Student: How can a nanobody cover a site that mixes aromatic rings with charged and polar groups, burying the former without stranding the latter? The target is a bacterial DUF4279 domain-containing protein.

Target: MGTVSETSVGLRFFGDDLNPDEITIKLGCEATIGVQKGGTWLTAKGATKIARTGSWRRHTPRLSPGDLDRQIELLLSQMSDDLGIWNDLTSRFQADIFTGLFLKDQNEGISLSPLTLVAIGSRGLKLDLDIYSSERE

Starting nanobody: QVQLQESGGGLVQPGGSLRLSCAASGSFLSDSTVGWYRQVPGKERELVATITFRGSTKFADSARGRFTISRGNAKNTVYLQMNNLKPEDTAVYYCWSLLFGFGDFATWGQGTQVTVSS

Folding the sequences together gives this model.
């Protein structure tokens, strides 16, 4: 019946040859987190891990109520609109718009406009939906 | 990139209270699971409390009933409220965050000292 209660949106690129600085320069937008293959990071338990592939990741604030069209538009508006740049990057690297859909009721829905679908598709981006049911206790 | 800064530590008498803060820059804690570890020199670090990106909380047995964890309203901050402090709570307290969609890639603060002594 109603719209999904909360949504999160981000953009991700992955690849063994990915240099986060290249993505930043070409898109004109800083990563939230970028790492080259072989770089290290810490887990929540304090363990050091080594990146098995490179990645460039950009996140936007979670919205309540959810609105994927708005979040995707805002995210992409901060970056190059040159489809040549996008298709070069997405032909070389795995890339997606990743989303979190956080439900509070049993039956919530979300729509994407034709404009949003074209924006995702024309850039060679996969849309990844990670759906969370309402939390119980 | 993403940075975390703890604050609110200090010296307190047994039975006293402190509120620790974890503030982020370059990221959004509202979309992160955030937790607190503590470490006494020479001992293993202990997970004290977590709050998930959806708001569920968990506490170590040693903290249950005495500590609470909460998010700041519009601020990019998470709080650990510590009541009825005991000498055993003396440690360096570290916050960490896991941003939704970023796997197990955690960001850690540099820590704040809590000392409980008469």
């Amino acid at each position: 019946m109603g719209t999904v209660s909360e949504t999160s949106v981000g953009l991700r690129f992955f690849g063994d040859d990915l240099n986060p600085d290249e993505i930043t320069i070409k898109l004109g937008c800083e990563a939230t987190i970028g790492v080259q293959k072989g770089g290290t990071w810490l887990t929540a338990k304090g363990a050091t891990k080594i990146a098995r592939t490179g990645s460039w990741r950009r996140h936007t604030p979670r919205l309540s109520p959810g609105d994927l069209d708005r979040q995707i538009e805002l995210l992409l508006s901060q970056m190059s609109d040159d489809l040549g740049i996008w298709n070069d990057l997405t032909s070389r690297f795995q890339a997606d718009i990743f989303t979190g859909l956080f439900l509070k009721d049993q039956n919530e829905g979300i729509s994407l406009s034709p404009l949003t679908l074209v924006a995702i598709g024309s850039r060679g981006l996969k849309l990844d939906l990670d759906i969370y049911s309402s939390e119980r206790e | 990139q993403v940075q975390l800064q703890e604050s609110g530590g200090g010296l307190v008498q047994p039975g006293g209270s402190l509120r620790l803060s974890c503030a982020a820059s370059g990221s959004f804690l509202s979309d992160s699971t955030v937790g607190w570890y503590r470490q006494v020199p020479g001992k293993e670090r202990e997970l004290v409390a977590t709050i998930t990106f959806r708001g569920s909380t968990k506490f170590a047995d040693s903290a249950r009933g005495r500590f609470t964890i909460s998010r700041g309203n519009a601020k990019n901050t998470v709080y650990l409220q510590m009541n009825n402090l005991k000498p055993e709570d003396t440690a360096v307290y570290y916050c960490w965050s896991l941003l939704f969609g970023f796997g197990d890639f955690a960001t850690w603060g540099q820590g704040t000292q809590v000392t409980v002594s008469s």

Tutor: Each edit is compared with the parent sequence, the best design so far. All structures and binding outcomes here are computed predictions, not measurements. Numbering is sequential along each chain, not an antibody scheme.

Student: How does T52S/L98V alter the interaction?

Tutor: The predicted interaction is greatly enhanced, and both edits enter the parent sequence. In the binder's CDR2, position 52 loses a faint contact with target E135. In CDR3, L98 rests against target A44, whereas the smaller valine only grazes it. These contacts don't explain the gain, and neither edit can be credited alone.

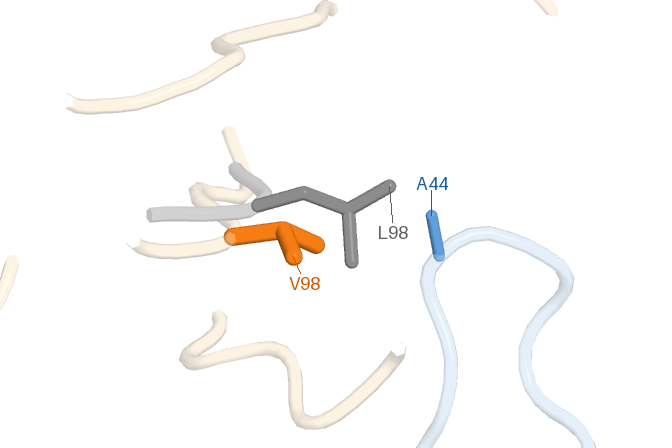
L98V beside target A44, with the old side chain gray, the new one orange and the target blue. Dashes in these pictures mark polar contacts in a single prediction; only those that persist from model to model count as bonds in the text.

Student: Is L99F expected to increase affinity?

Tutor: Yes, an increase is expected, and L99F is carried forward. This CDR3 leucine contacts target H59, while phenylalanine reaches I33 too. The larger ring probably buries more nonpolar surface.

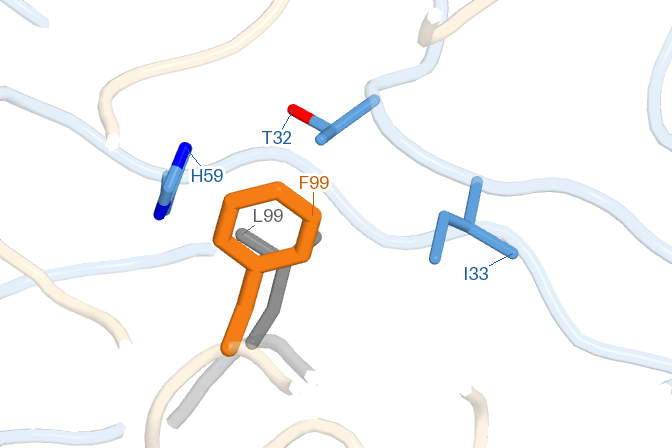
L99F with target T32, I33 and H59.

Student: Does G101L/D104W leave the target bound more firmly?

Tutor: No, far less firmly in the prediction. In the parent's CDR3, the G101 backbone hydrogen-bonds to target R12, while D104 bonds to target W41 and forms a salt bridge with K49. Tryptophan cannot replace that charge, but the variant cannot be placed reliably, so its contacts are unknown.

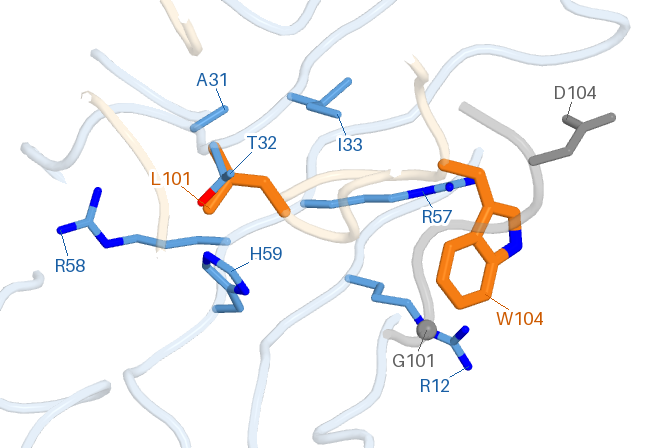
G101L/D104W laid onto the earlier design's pose, near target R12, I33, R57 and H59.

Student: If we swap in D31Y/S52H, does the binder hold on differently?

Tutor: Yes, it is predicted to lose much of its hold. D31 in CDR1 hydrogen-bonds to target S8 and pairs with R62, while binder S52 has no stable contact. No trustworthy pose emerges for the variant. Losing the charge may hurt, though histidine could contribute.

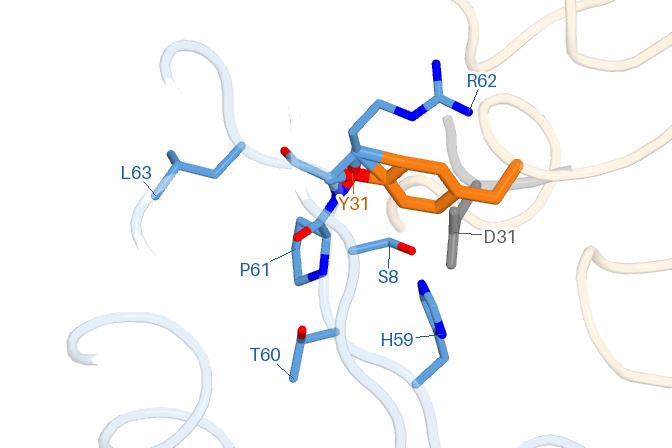
D31Y with target S8, H59 and R62.

Student: What does S27N/F105L do to the interaction?

Tutor: The modelled interaction is diminished. In CDR1, N27 turns a glancing contact with target T32 into a hydrogen bond. In CDR3, L105 still meets target I33 and W41, though perhaps less snugly than the ring. The two effects aren't separated.

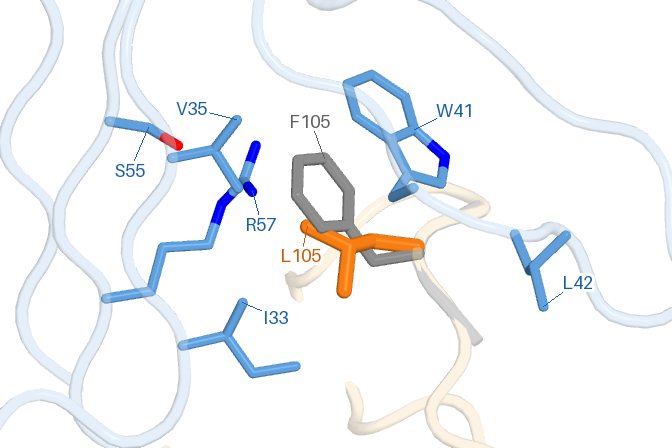
F105L with target I33 and W41.

Student: Should we expect higher affinity from R54W?

Tutor: No, a decrease is expected. This CDR2 arginine forms a salt bridge with target E135 and hydrogen-bonds to the backbone of L103 and S133. Tryptophan keeps only the packing against target F102, suggesting that bulk cannot replace those polar bonds.

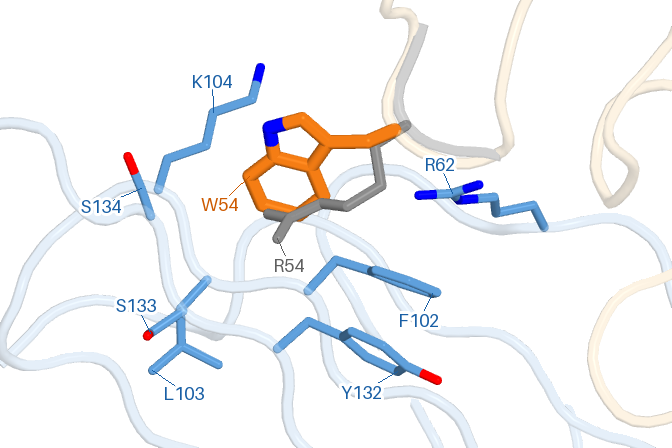
R54W with target F102, L103 and S133.

Student: I'm curious whether F28M/G101R binds more firmly.

Tutor: No, far less firmly, as computed. In the parent, CDR1's F28 lies along target H59, T60 and P61, and G101 bonds to target R12. The variant has no dependable pose. A lost ring or a positive charge near target arginines could be responsible.

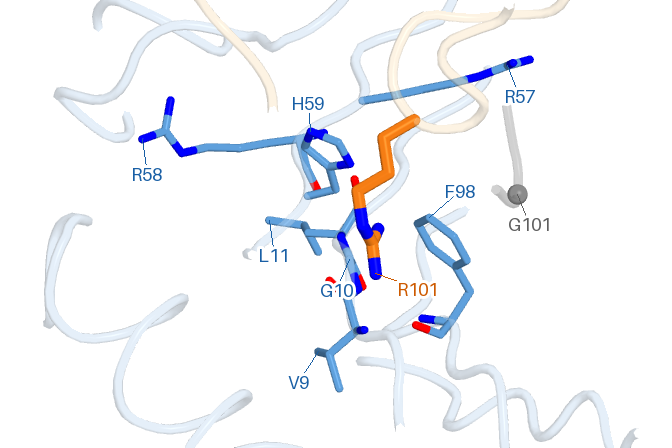
G101R laid onto the earlier design's pose, near target R57, H59 and F98.

Student: Does S30Q/D31M change the binder's hold?

Tutor: Yes, the predicted hold weakens sharply. Both parent residues engage target R62: S30 bonds to its backbone and D31 pairs with its charge. The new geometry is uncertain, but methionine cannot make that salt bridge.

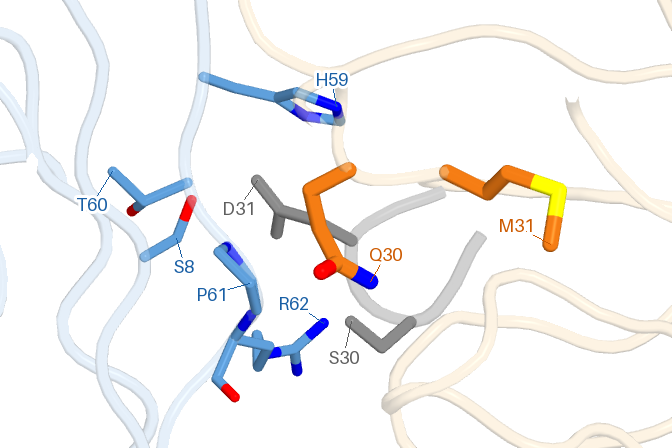
S30Q/D31M laid onto the earlier design's pose, near target S8, P61 and R62.

Student: How does G101L alone affect the interaction?

Tutor: It diminishes the predicted interaction. Leucine gains packing against target G10, H59 and F98, but the bond to R12 goes, as does binder F102's backbone bond to target R57. Glycine probably lets the loop sit close. The larger drop in round three suggests that D104W adds harm there.

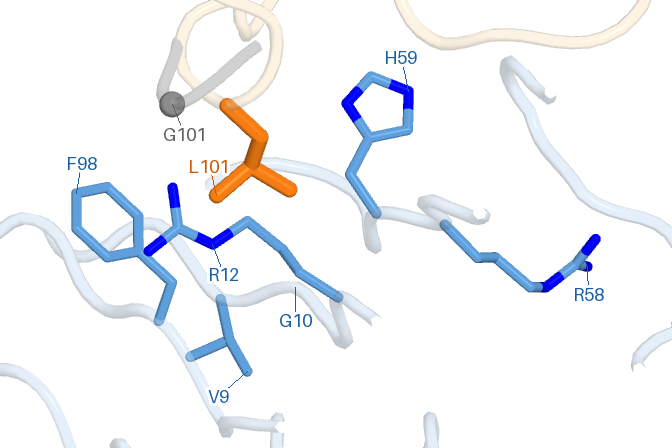
G101L with target G10, R12, H59 and F98.

Student: Is F53L expected to raise affinity?

Tutor: No, little change is expected, so the parent sequence stays. This CDR2 position trades a backbone hydrogen bond to target R62 for packing against it. Binder D31 loses its salt bridge but gains a bond to target H59, so the changes may offset each other.

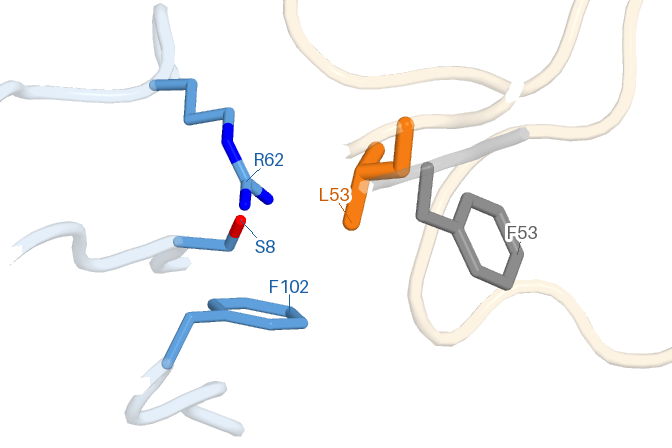
F53L with target S8, R62 and F102.

Student: Does the binder's F102Y make for firmer binding?

Tutor: No, modelled binding is far less firm. This CDR3 ring nestles among target T32, I33, R57, R58, H59 and F98. Tyrosine loses R58 and F98, and binder F28 parts from target H59. The added hydroxyl may fit poorly and shift the binder.

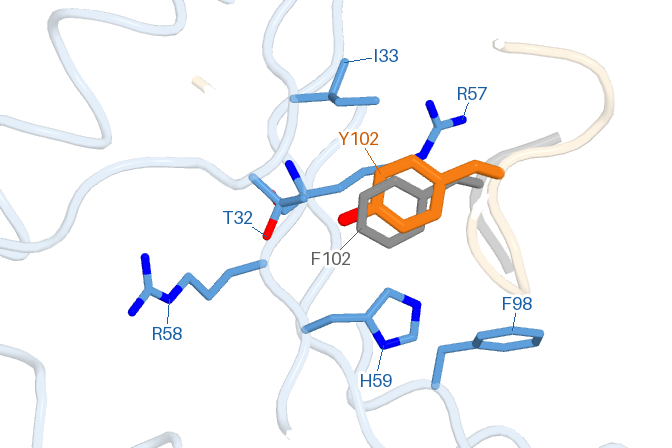
F102Y with target I33, R57, R58, H59 and F98.

Student: With S30L, does it hold on any differently?

Tutor: Yes, it loses much of its predicted hold. Serine bonds to the backbone of target R62, whereas leucine leans on that residue and bonds through its own backbone. Binder F28 also loses target H59 and T60, so the extra bulk may displace CDR1.

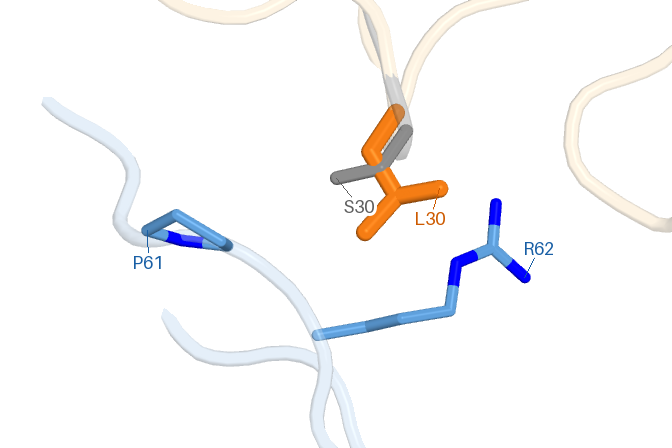
S30L with target P61 and R62.

Student: How does D31N alter the interaction?

Tutor: The computed interaction is diminished. Asparagine keeps the bond to target S8 and adds others to H59 and the T60 backbone, but gives up the salt bridge with R62. Since its size is similar, charge seems to matter, although F53L shows that losing this bridge isn't always costly.

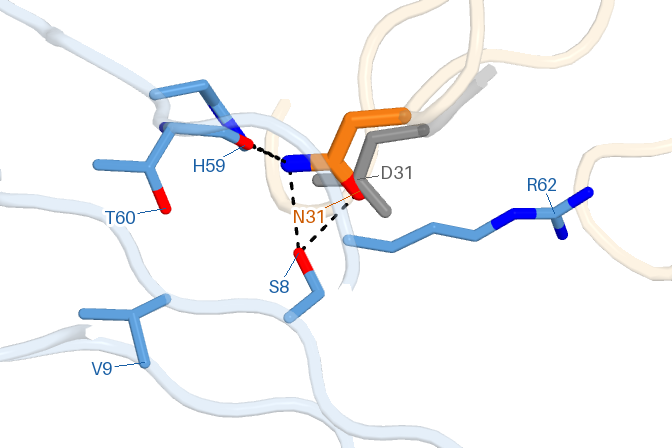
D31N with target S8, H59, T60 and R62.

Student: Would D31A/F99I be expected to increase affinity?

Tutor: No, a large decrease is expected. Alanine touches target H59 but loses S8 and R62. Isoleucine keeps target H59 and exchanges I33 for T32. Either edit could contribute, as both remove contacts that appear useful in earlier rounds.

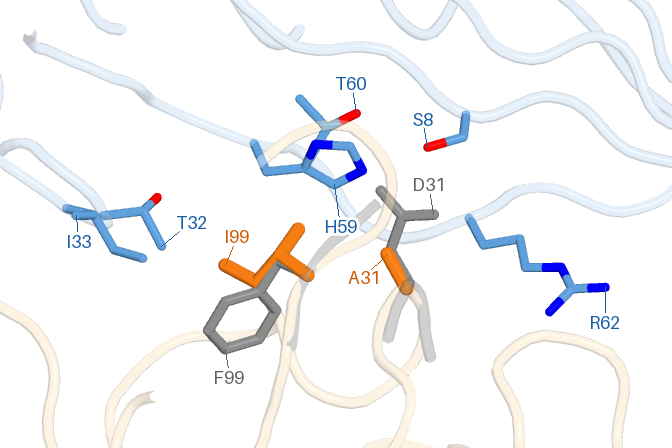
D31A/F99I with target S8, T32, I33, H59 and R62.

Student: Is the target bound more firmly with G26E/S52R?

Tutor: No, less firmly, by prediction. G26 in CDR1 only brushes target T32, and neither new side chain finds a lasting partner. Binder F28 and S30 lose hydrogen bonds to the target, so the effect may be indirect, through loop shape.

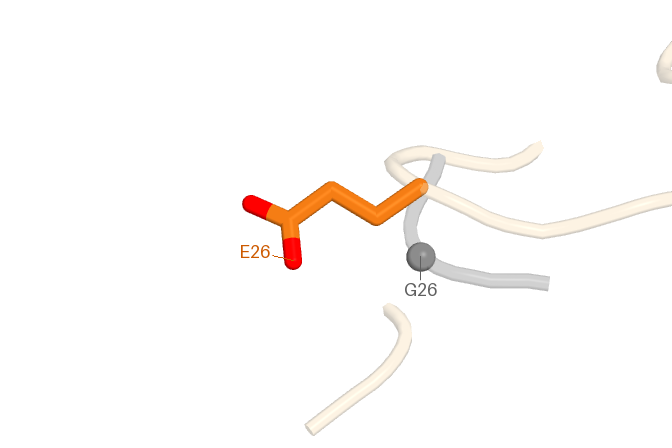
G26E, with no target residue close enough to be drawn.

Student: If we swap in F28L/R54E, does the hold change?

Tutor: Yes, the modelled hold is much weaker. Leucine keeps target P61 but loses H59 and T60. Glutamate gives up arginine's network around target E135 and merely skims R62. Repulsion from E135 is plausible, though this round doesn't isolate it.

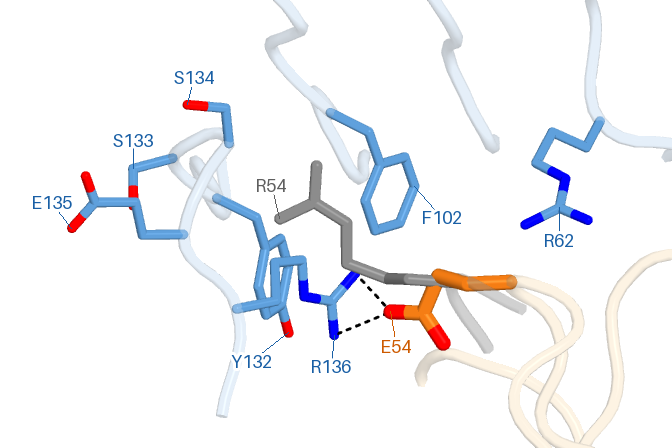
R54E with target R62, F102, S133 and E135.

Student: What is the effect of V98A/F99L on the interaction?

Tutor: It is greatly diminished in the prediction, with no reliable pose. In the parent, V98 grazes target A44 and F99 covers target I33 and H59. F99L undoes round two, but this loss looks larger than that gain, so alanine may also deprive CDR3 of support.

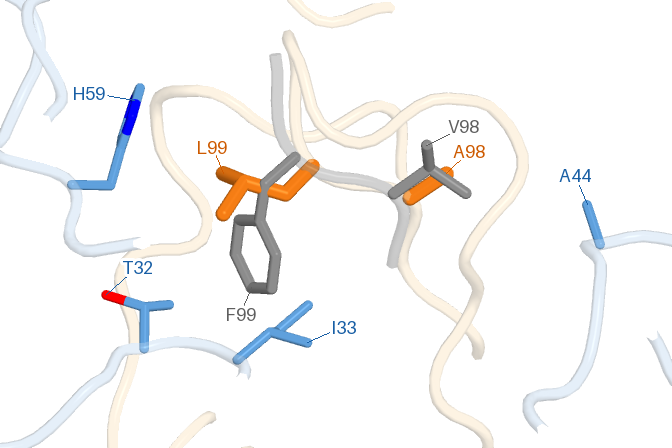
V98A/F99L with target I33, A44 and H59.

Student: Is F28Y expected to improve affinity?

Tutor: No, about the same affinity is expected, and the parent sequence stays. Tyrosine preserves the backbone bond to target H59 and the packing along H59, T60 and P61. This spot apparently has room for a hydroxyl.

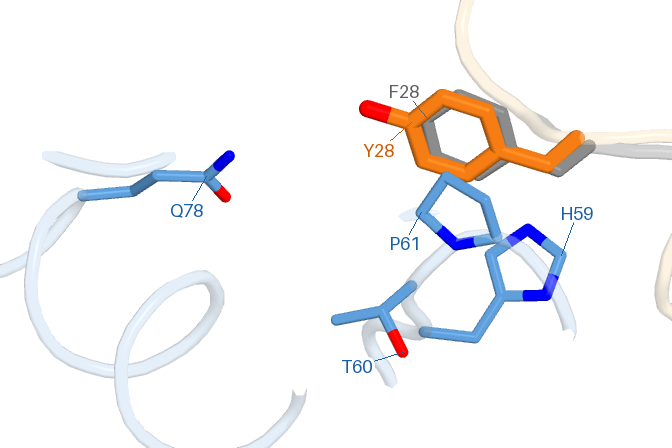
F28Y with target H59, T60 and P61.

Student: Which design comes out best overall?

Tutor: The one carrying T52S/L98V/L99F. It is predicted to bind far better than the start, with moderate confidence in its modelled interface.

Final nanobody: QVQLQESGGGLVQPGGSLRLSCAASGSFLSDSTVGWYRQVPGKERELVATISFRGSTKFADSARGRFTISRGNAKNTVYLQMNNLKPEDTAVYYCWSVFFGFGDFATWGQGTQVTVSS

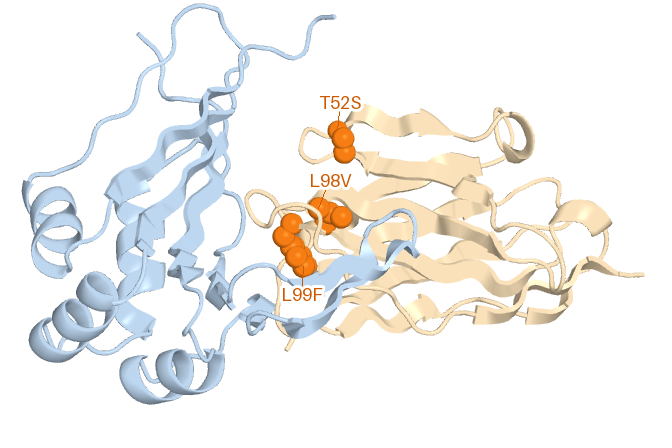
The whole final complex, with the target pale blue, the binder pale orange and the T52S/L98V/L99F side chains as orange spheres.

Student: So what does this target want from a binder?

Tutor: The predictions favor an aromatic CDR3. Binder F99 spans target I33 and H59, F100 covers the patch around target F98 and Y132, and binder F102 sits by target R57, where phenylalanine is much preferred to tyrosine. Binder F105 meets target W41. In CDR1, position 28 accepts either ring along target H59 to P61.

Around this core they favor matched charges: binder D31 with target R62, R54 with target E135, and D104 with target K49. The case for D104 and F105 rests on paired edits, and that for F100 on contacts alone. They also favor small residues at binder S30 and G101, and S52 together with V98.

They disfavor bulk at 30 or 101, neutralizing D31 and replacing R54. Here, new contacts seldom appear to repay the loss of the polar bonds that anchor the loops.